# An antibody against NADH dehydrogenase subunit 7

An aspartate sits among tyrosines on a helix, a negative charge in otherwise oily company. It belongs to our target, NADH dehydrogenase [ubiquinone] 1 beta subcomplex subunit 7 from Dictyostelium discoideum.

Target sequence: MTGHAPESTFNADGSRKMIATQQQCEDKNLPLSFRDYCAHLLIPLNDCRVSTYYAPWKCMDEKHAYEGCQYDEYLYRKIKKSEQDEAERIKREVVIEKENPKDRPYEEIKLS

Starting antibody Fv: VH: EVQLVQSGAEVKKPGSSVKVSCKASGGSFRNYAISWVRQAPGQGLEWMGVIRPFDDLLNYAQKFQGRVTITADESTSTAYMELSSLRSEDTAVYYCARSKDFYLGRRYFNYWGQGTLVTVSS VL: NFMLTQPHSVSESPGKTVTISCTRSSGNIGYYQVQWYQQRPGSAPTTVIYDNSKRPSGVPDRFSGSIDSSSNSASLTISGLKTEDEADYYCQSQDFSLKTAVFGGGTKLTVL

All structures and binding effects here come from computation, not experiment. Numbering runs sequentially along each chain; antibody residues carry VH or VL, and all others are the target's.

At the start, that aspartate, Asp72, hydrogen-bonds to the backbone of VH Leu104 and VH Gly105. Each round compares a variant with the template, the best design so far.

## Around Asp72 and along its helix

Consider glutamine in place of VH Gly105, whose backbone bonds to Asp72, and methionine in place of VL Gln33, which lacks a stable contact. Do they raise, lower or preserve predicted binding?

They raise it slightly, and this becomes the template. The glutamine keeps the bond and reaches Gly68 and Cys69, while the methionine grazes Pro6. Either may help by filling space.

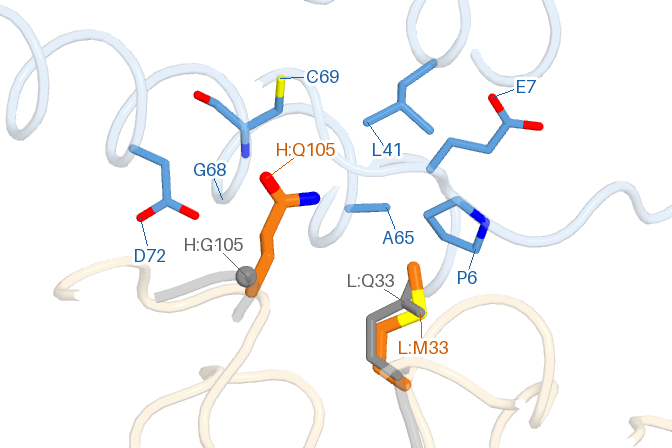
Glutamine at VH 105 and methionine at VL 33 near Pro6, Cys69 and Asp72, with old side chains gray, new ones orange and target residues blue. In every panel, a dashed line is a polar contact in that particular model; the description keeps to bonds found in a majority of the models.

True or false: binding changes little with isoleucine in place of both VH Ser28 and VH Phe54, plus leucine in place of VH Arg52? The serine skims Glu83, the phenylalanine covers Leu75, Lys78 and Ile79, and the arginine brushes Tyr71 and Leu75.

False; predicted binding improves, and all three carry forward. VH Ile28 rests against Glu83 and Glu86, VH Leu52 against Leu75, and VH Ile54 against Lys78 and Ile79, adding a backbone hydrogen bond to Lys78. Branched, nonpolar side chains seem to fit this helix, though none earns individual credit.

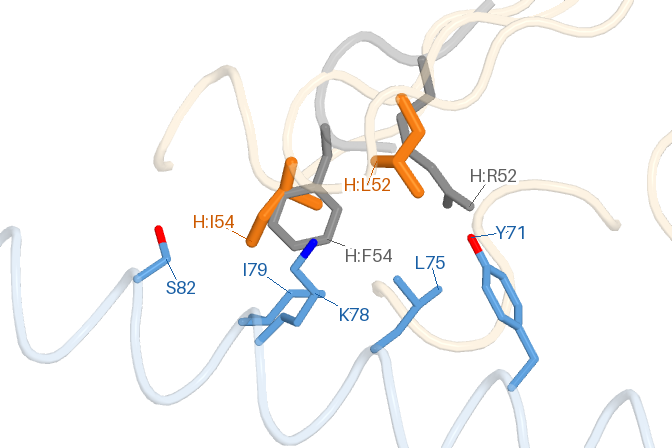
Isoleucine at VH 54 and leucine at VH 52 beside Leu75, Lys78 and Ile79.

Is binding worse with tyrosine in place of VH Arg30, phenylalanine in place of VH Asn31 and serine in place of VH Phe102? The arginine grazes Ser82, the asparagine bonds to it and touches Ile79, and VH Phe102 meets Phe10, Tyr76 and Ile79.

Yes, slightly, by prediction. VH Phe31 covers Ile79, Ser82 and Glu83, but the other newcomers touch little or nothing. VH Ile28 also leaves its glutamates, so lost packing may contribute.

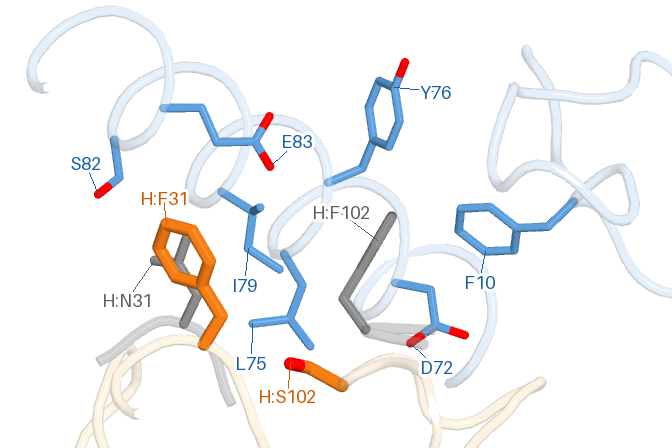
Phenylalanine at VH 31 and serine at VH 102 near Tyr76, Ile79 and Ser82.

Take tryptophan in place of that same VH Phe102, serine in place of VH Leu57, which skims Tyr71, and aspartate in place of VL Asn28, whose backbone bonds to Asp61. Does binding rise, fall or hold?

It holds in the model, so the template stays. The tryptophan retains only Ile79, the serine still skims Tyr71, and the aspartate keeps the bond despite Asp61's like charge. New VH contacts with Leu111 and Ser112 may compensate.

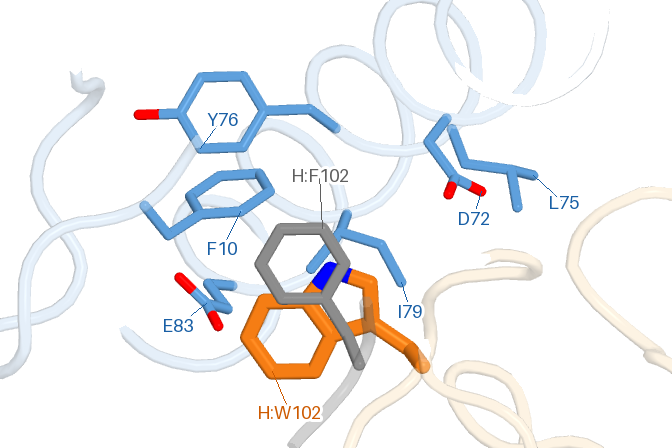
Tryptophan in place of VH Phe102, with Phe10, Tyr76 and Ile79.

## The helix and the target's N-terminal loop

True or false: little changes with tyrosine in place of VH Asn31, leucine in place of VH Arg106 and arginine in place of VL Gly30? The asparagine bonds to Ser82, VH Arg106 touches Tyr71 and salt-bridges Asp72, and the glycine brushes Ala5 and Pro6.

Probably false; modelled binding appears to deteriorate. The tyrosine keeps the Ser82 bond and VL Arg30 reaches Thr2 and Gly3, but the leucine finds no partner. Losing the salt bridge may hurt, as may VH Ile28 slipping off its glutamates.

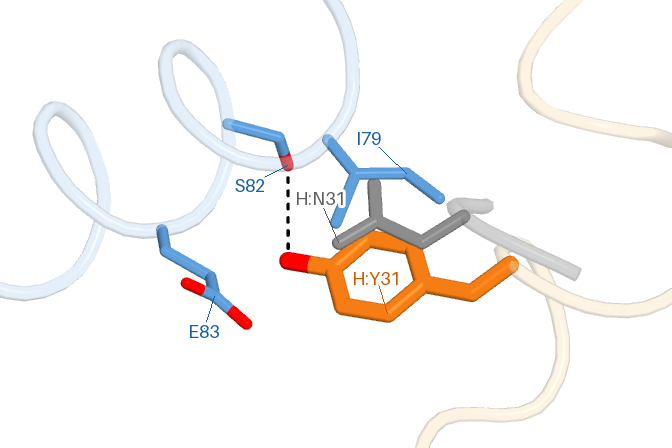
Tyrosine in place of VH Asn31, beside Ile79, Ser82 and Glu83.

Does binding suffer with lysine in place of VH Arg106, Asp72's salt-bridge partner, and tyrosine in place of VL Phe96, which leans on His64?

No, the prediction is about the same. The lysine moves to Ser8 and the tyrosine to Pro6, Ala65 and Gly68, suggesting that other contacts can stand in for the bridge.

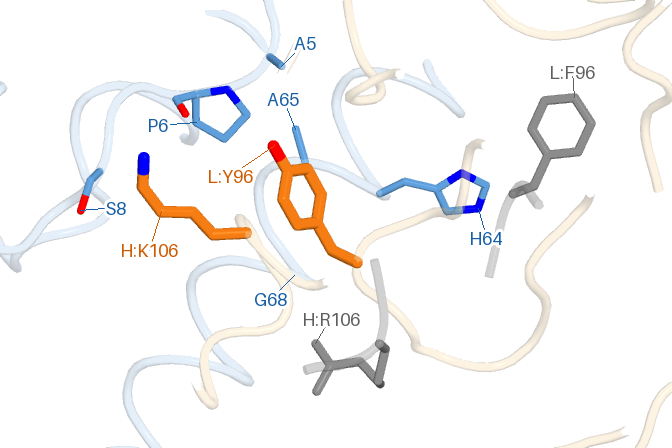
Lysine at VH 106 and tyrosine at VL 96 near Ser8, His64 and Ala65, with the old binder overlaid on the new pose.

Consider alanine in place of VH Leu57, leucine in place of VH Phe102 and methionine in place of VH Tyr103. VH Leu57 grazes Tyr71, and both rings touch Phe10. Which way does binding go?

Computed binding stays level. The alanine still grazes Tyr71, the leucine meets Ile79, and the methionine lies against Phe10 and Asp72. Neither ring seems essential.

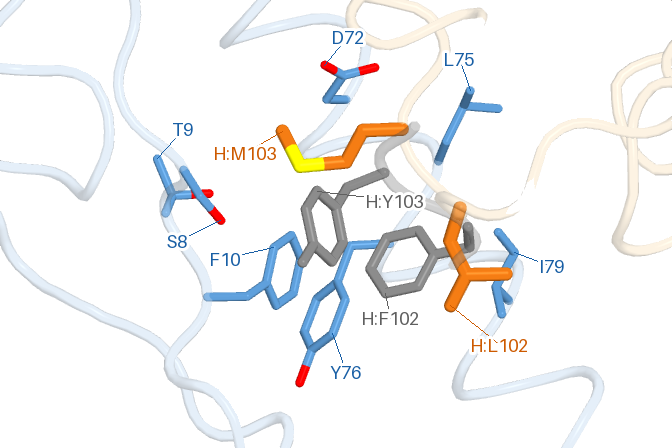
Leucine at VH 102 and methionine at VH 103 near Phe10, Asp72 and Ile79.

True or false: phenylalanine in place of VH Arg107, which has no lasting target contact, changes binding very little?

True, as modelled. The ring finds no partner either, which probably explains the indifference.

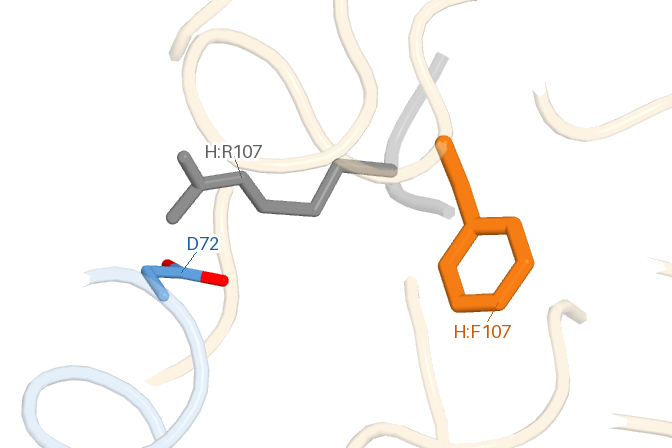
Phenylalanine in place of VH Arg107, with Asp72.

Is binding worse with lysine in place of VH Ile28, arginine in place of VH Asn31 and methionine in place of VL Tyr31? The isoleucine touches Glu83 and Glu86, the asparagine Ile79 and Ser82, and the tyrosine Pro6, Asp61, Glu62 and Ala65.

Yes, predicted binding is worse. The arginine salt-bridges Glu83, but the lysine hardly reaches it, the methionine trades Pro6 and Ala65 for Gly3 and His4, and the antibody shifts. Complementary charge apparently cannot repay the disturbed fit.

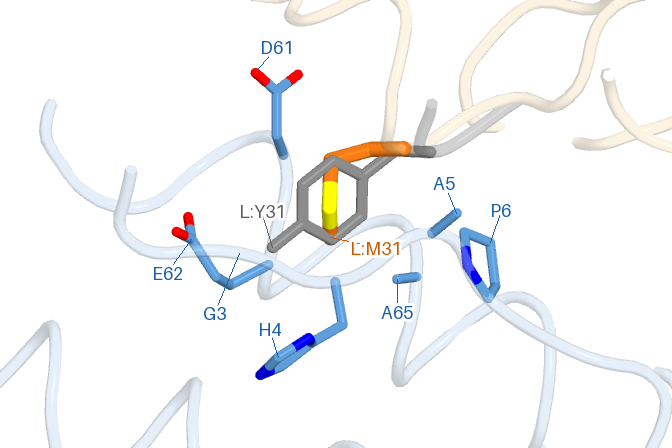
Methionine in place of VL Tyr31, near His4, Asp61 and Glu62.

## The rim of the interface

Take valine in place of VL Met33, which brushes Pro6, and histidine in place of VL Lys54, which has no regular partner in the template. Do they raise, lower or preserve binding?

They preserve it in the prediction. The valine skims Ala5 and the histidine stays unengaged, so little seems to be at stake.

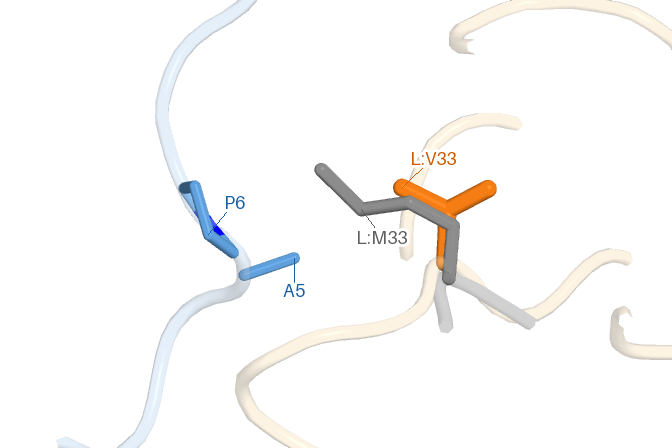
Valine in place of VL Met33, beside Ala5 and Pro6.

True or false: binding hardly moves with tyrosine in place of VH Asn31, bonded to Ser82, and serine in place of VL Asn28, bonded through its backbone to Asp61?

True, by computation. Both bonds survive, the serine adds another to Asp61, and the tyrosine spreads onto Glu83. These gains may offset VH Ile28 again losing its packing.

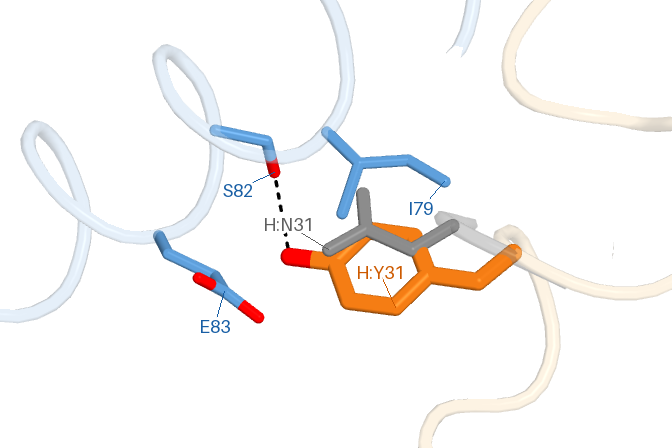
Tyrosine in place of VH Asn31, with Ile79, Ser82 and Glu83.

Does asparagine in place of VH Lys100, which makes no consistent target contact, weaken binding?

No, expected binding is much the same. The asparagine also stays clear, so this charge is probably too remote to matter.

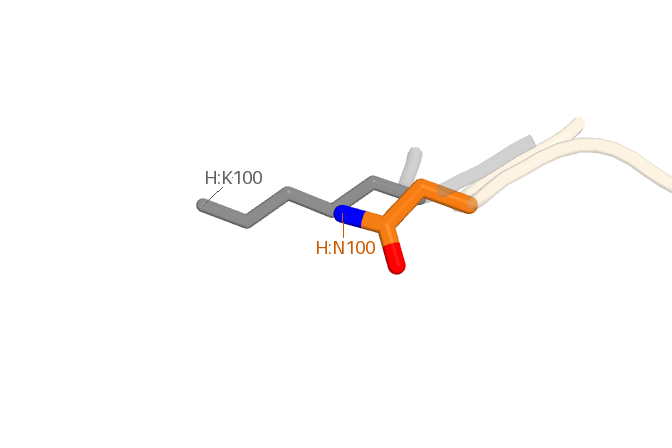
Asparagine in place of VH Lys100, with no target residue close enough to show.

Consider isoleucine in place of VH Leu58, another residue without a steady partner. Does binding rise, fall or hold?

It is predicted to hold. The isoleucine also sits off the target, where so mild a substitution presumably goes unnoticed.

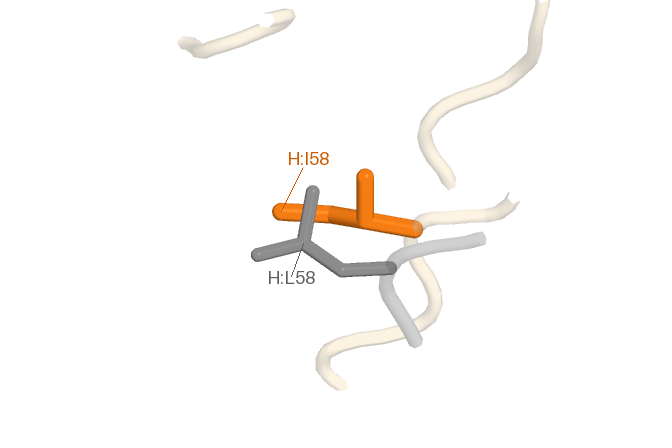
Isoleucine in place of VH Leu58, with no target residue nearby.

## The Asp61 and His64 patch

True or false: asparagine in place of VL Phe96, which rests on His64, makes little difference?

True, in the model. The asparagine also rests on His64, suggesting that this contact needs no ring.

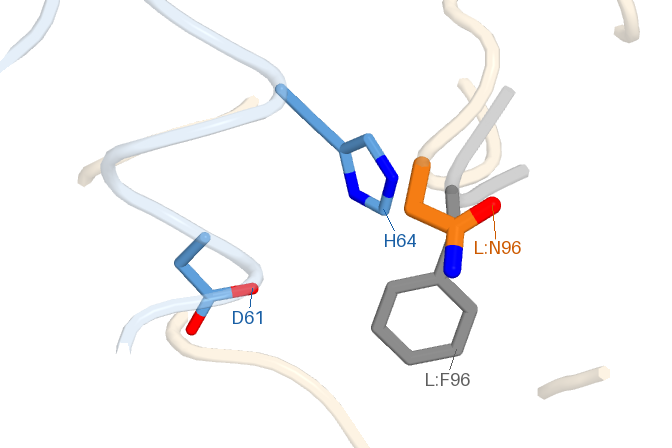
Asparagine in place of VL Phe96, near Asp61 and His64.

Is binding worse with histidine in place of VL Tyr32, which presses against Asp61 and hydrogen-bonds to it?

No, it is computed to be similar. The histidine only grazes Ala5, Pro6 and Asp61, but VL Asn28 settles against Asp61, perhaps compensating.

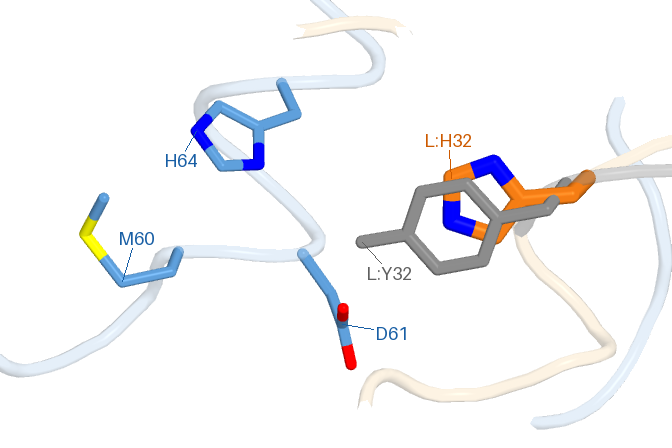
Histidine in place of VL Tyr32, near Met60, Asp61 and His64.

Take histidine in place of VL Asn28, whose backbone bonds to Asp61. Does it raise, lower or preserve binding?

It preserves predicted binding. The bond persists, as it does with aspartate and serine, probably because it requires no particular side chain.

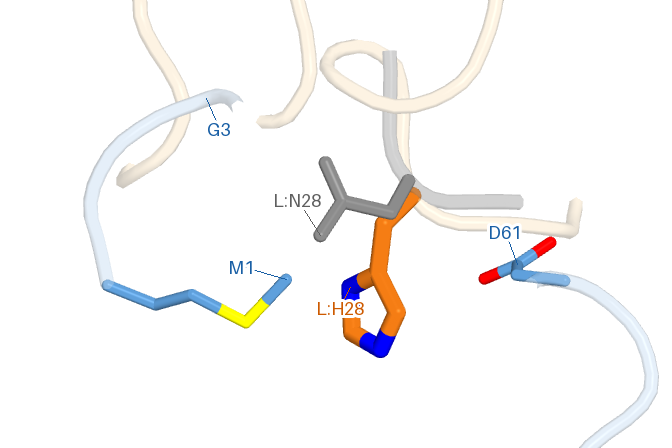
Histidine in place of VL Asn28, with Met1, Gly3 and Asp61.

## Facing Ile79 and Glu62

True or false: alanine in place of VH Phe102, which contacts Phe10, Tyr76 and Ile79, leaves binding essentially unchanged?

False; predicted binding improves slightly, making this the template. The alanine only brushes Leu75 and Ile79, while neighbouring VH Tyr103 lies across Leu75, Tyr76 and Ile79, and VH Gln105 bonds to Thr9. Removing bulk may let the loop settle.

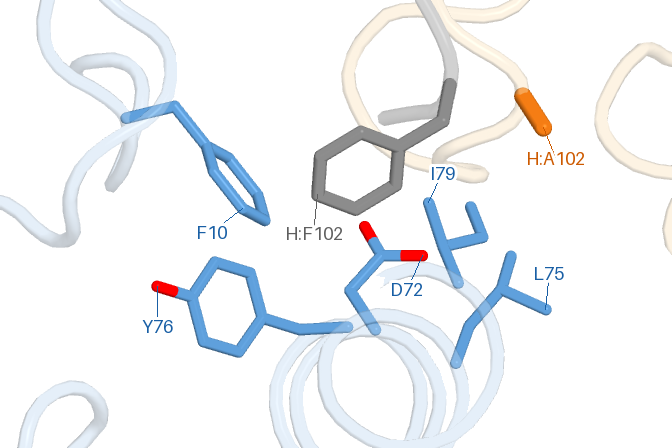
Alanine in place of VH Phe102, near Leu75, Tyr76 and Ile79.

Does binding worsen with tryptophan in place of VL Tyr31, which now touches Met1, Asp61 and Glu62 and hydrogen-bonds to Glu62?

No, the prediction is about level, and the template stays. The tryptophan covers Pro6, Pro44, Asp61, Glu62 and Ala65, so broader packing may balance the lost bond.

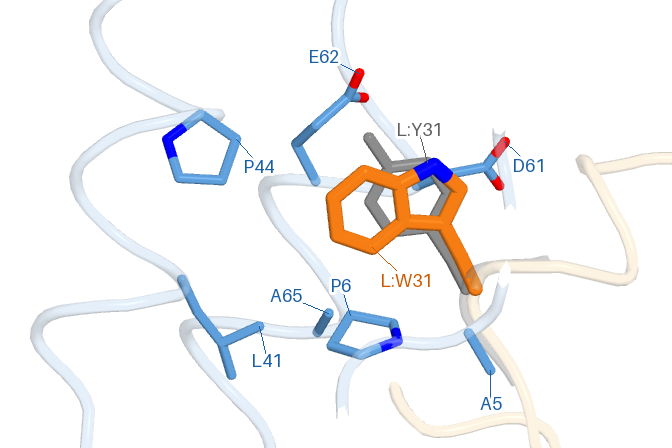
Tryptophan in place of VL Tyr31, near Pro6, Pro44, Asp61 and Glu62.

## What this target wants

The best design carries VH Ile28, VH Leu52, VH Ile54, VH Ala102, VH Gln105 and VL Met33. It ranks far above the start in predicted binding, with moderate confidence in the modelled interface.

Its sequence: VH: EVQLVQSGAEVKKPGSSVKVSCKASGGIFRNYAISWVRQAPGQGLEWMGVILPIDDLLNYAQKFQGRVTITADESTSTAYMELSSLRSEDTAVYYCARSKDAYLQRRYFNYWGQGTLVTVSS VL: NFMLTQPHSVSESPGKTVTISCTRSSGNIGYYMVQWYQQRPGSAPTTVIYDNSKRPSGVPDRFSGSIDSSSNSASLTISGLKTEDEADYYCQSQDFSLKTAVFGGGTKLTVL

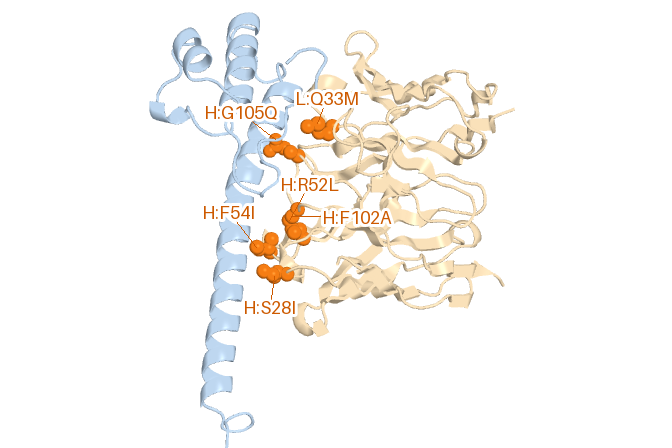
The whole complex, target pale blue and antibody pale orange, with side chains that differ from the start as orange spheres.

The predictions favor branched, nonpolar side chains at VH 28, 52 and 54, judged as a group, along the helix from Leu75 to Glu86. Polar contacts accompany them: VH Asn31 bonds to Ser82, and VH Asp55 to Tyr71 and Tyr74. At the centre, the favored arrangement holds Asp72 with the backbone of VH 104 and 105, with glutamine at VH 105 and a small alanine at VH 102 beside VH Tyr103.

VL covers Asp61, Glu62 and His64 more forgivingly. Tyrosine or tryptophan serves at VL 31, and VL 28, 32 and 96 tolerate the alternatives tried.

The predictions discourage trading packing for positive charge near Glu83, and possibly putting leucine at VH 106, though both appear only alongside other substitutions. No variant with a bulkier residue at VH 31 comes out ahead, and substitutions away from the target offer no predicted gain.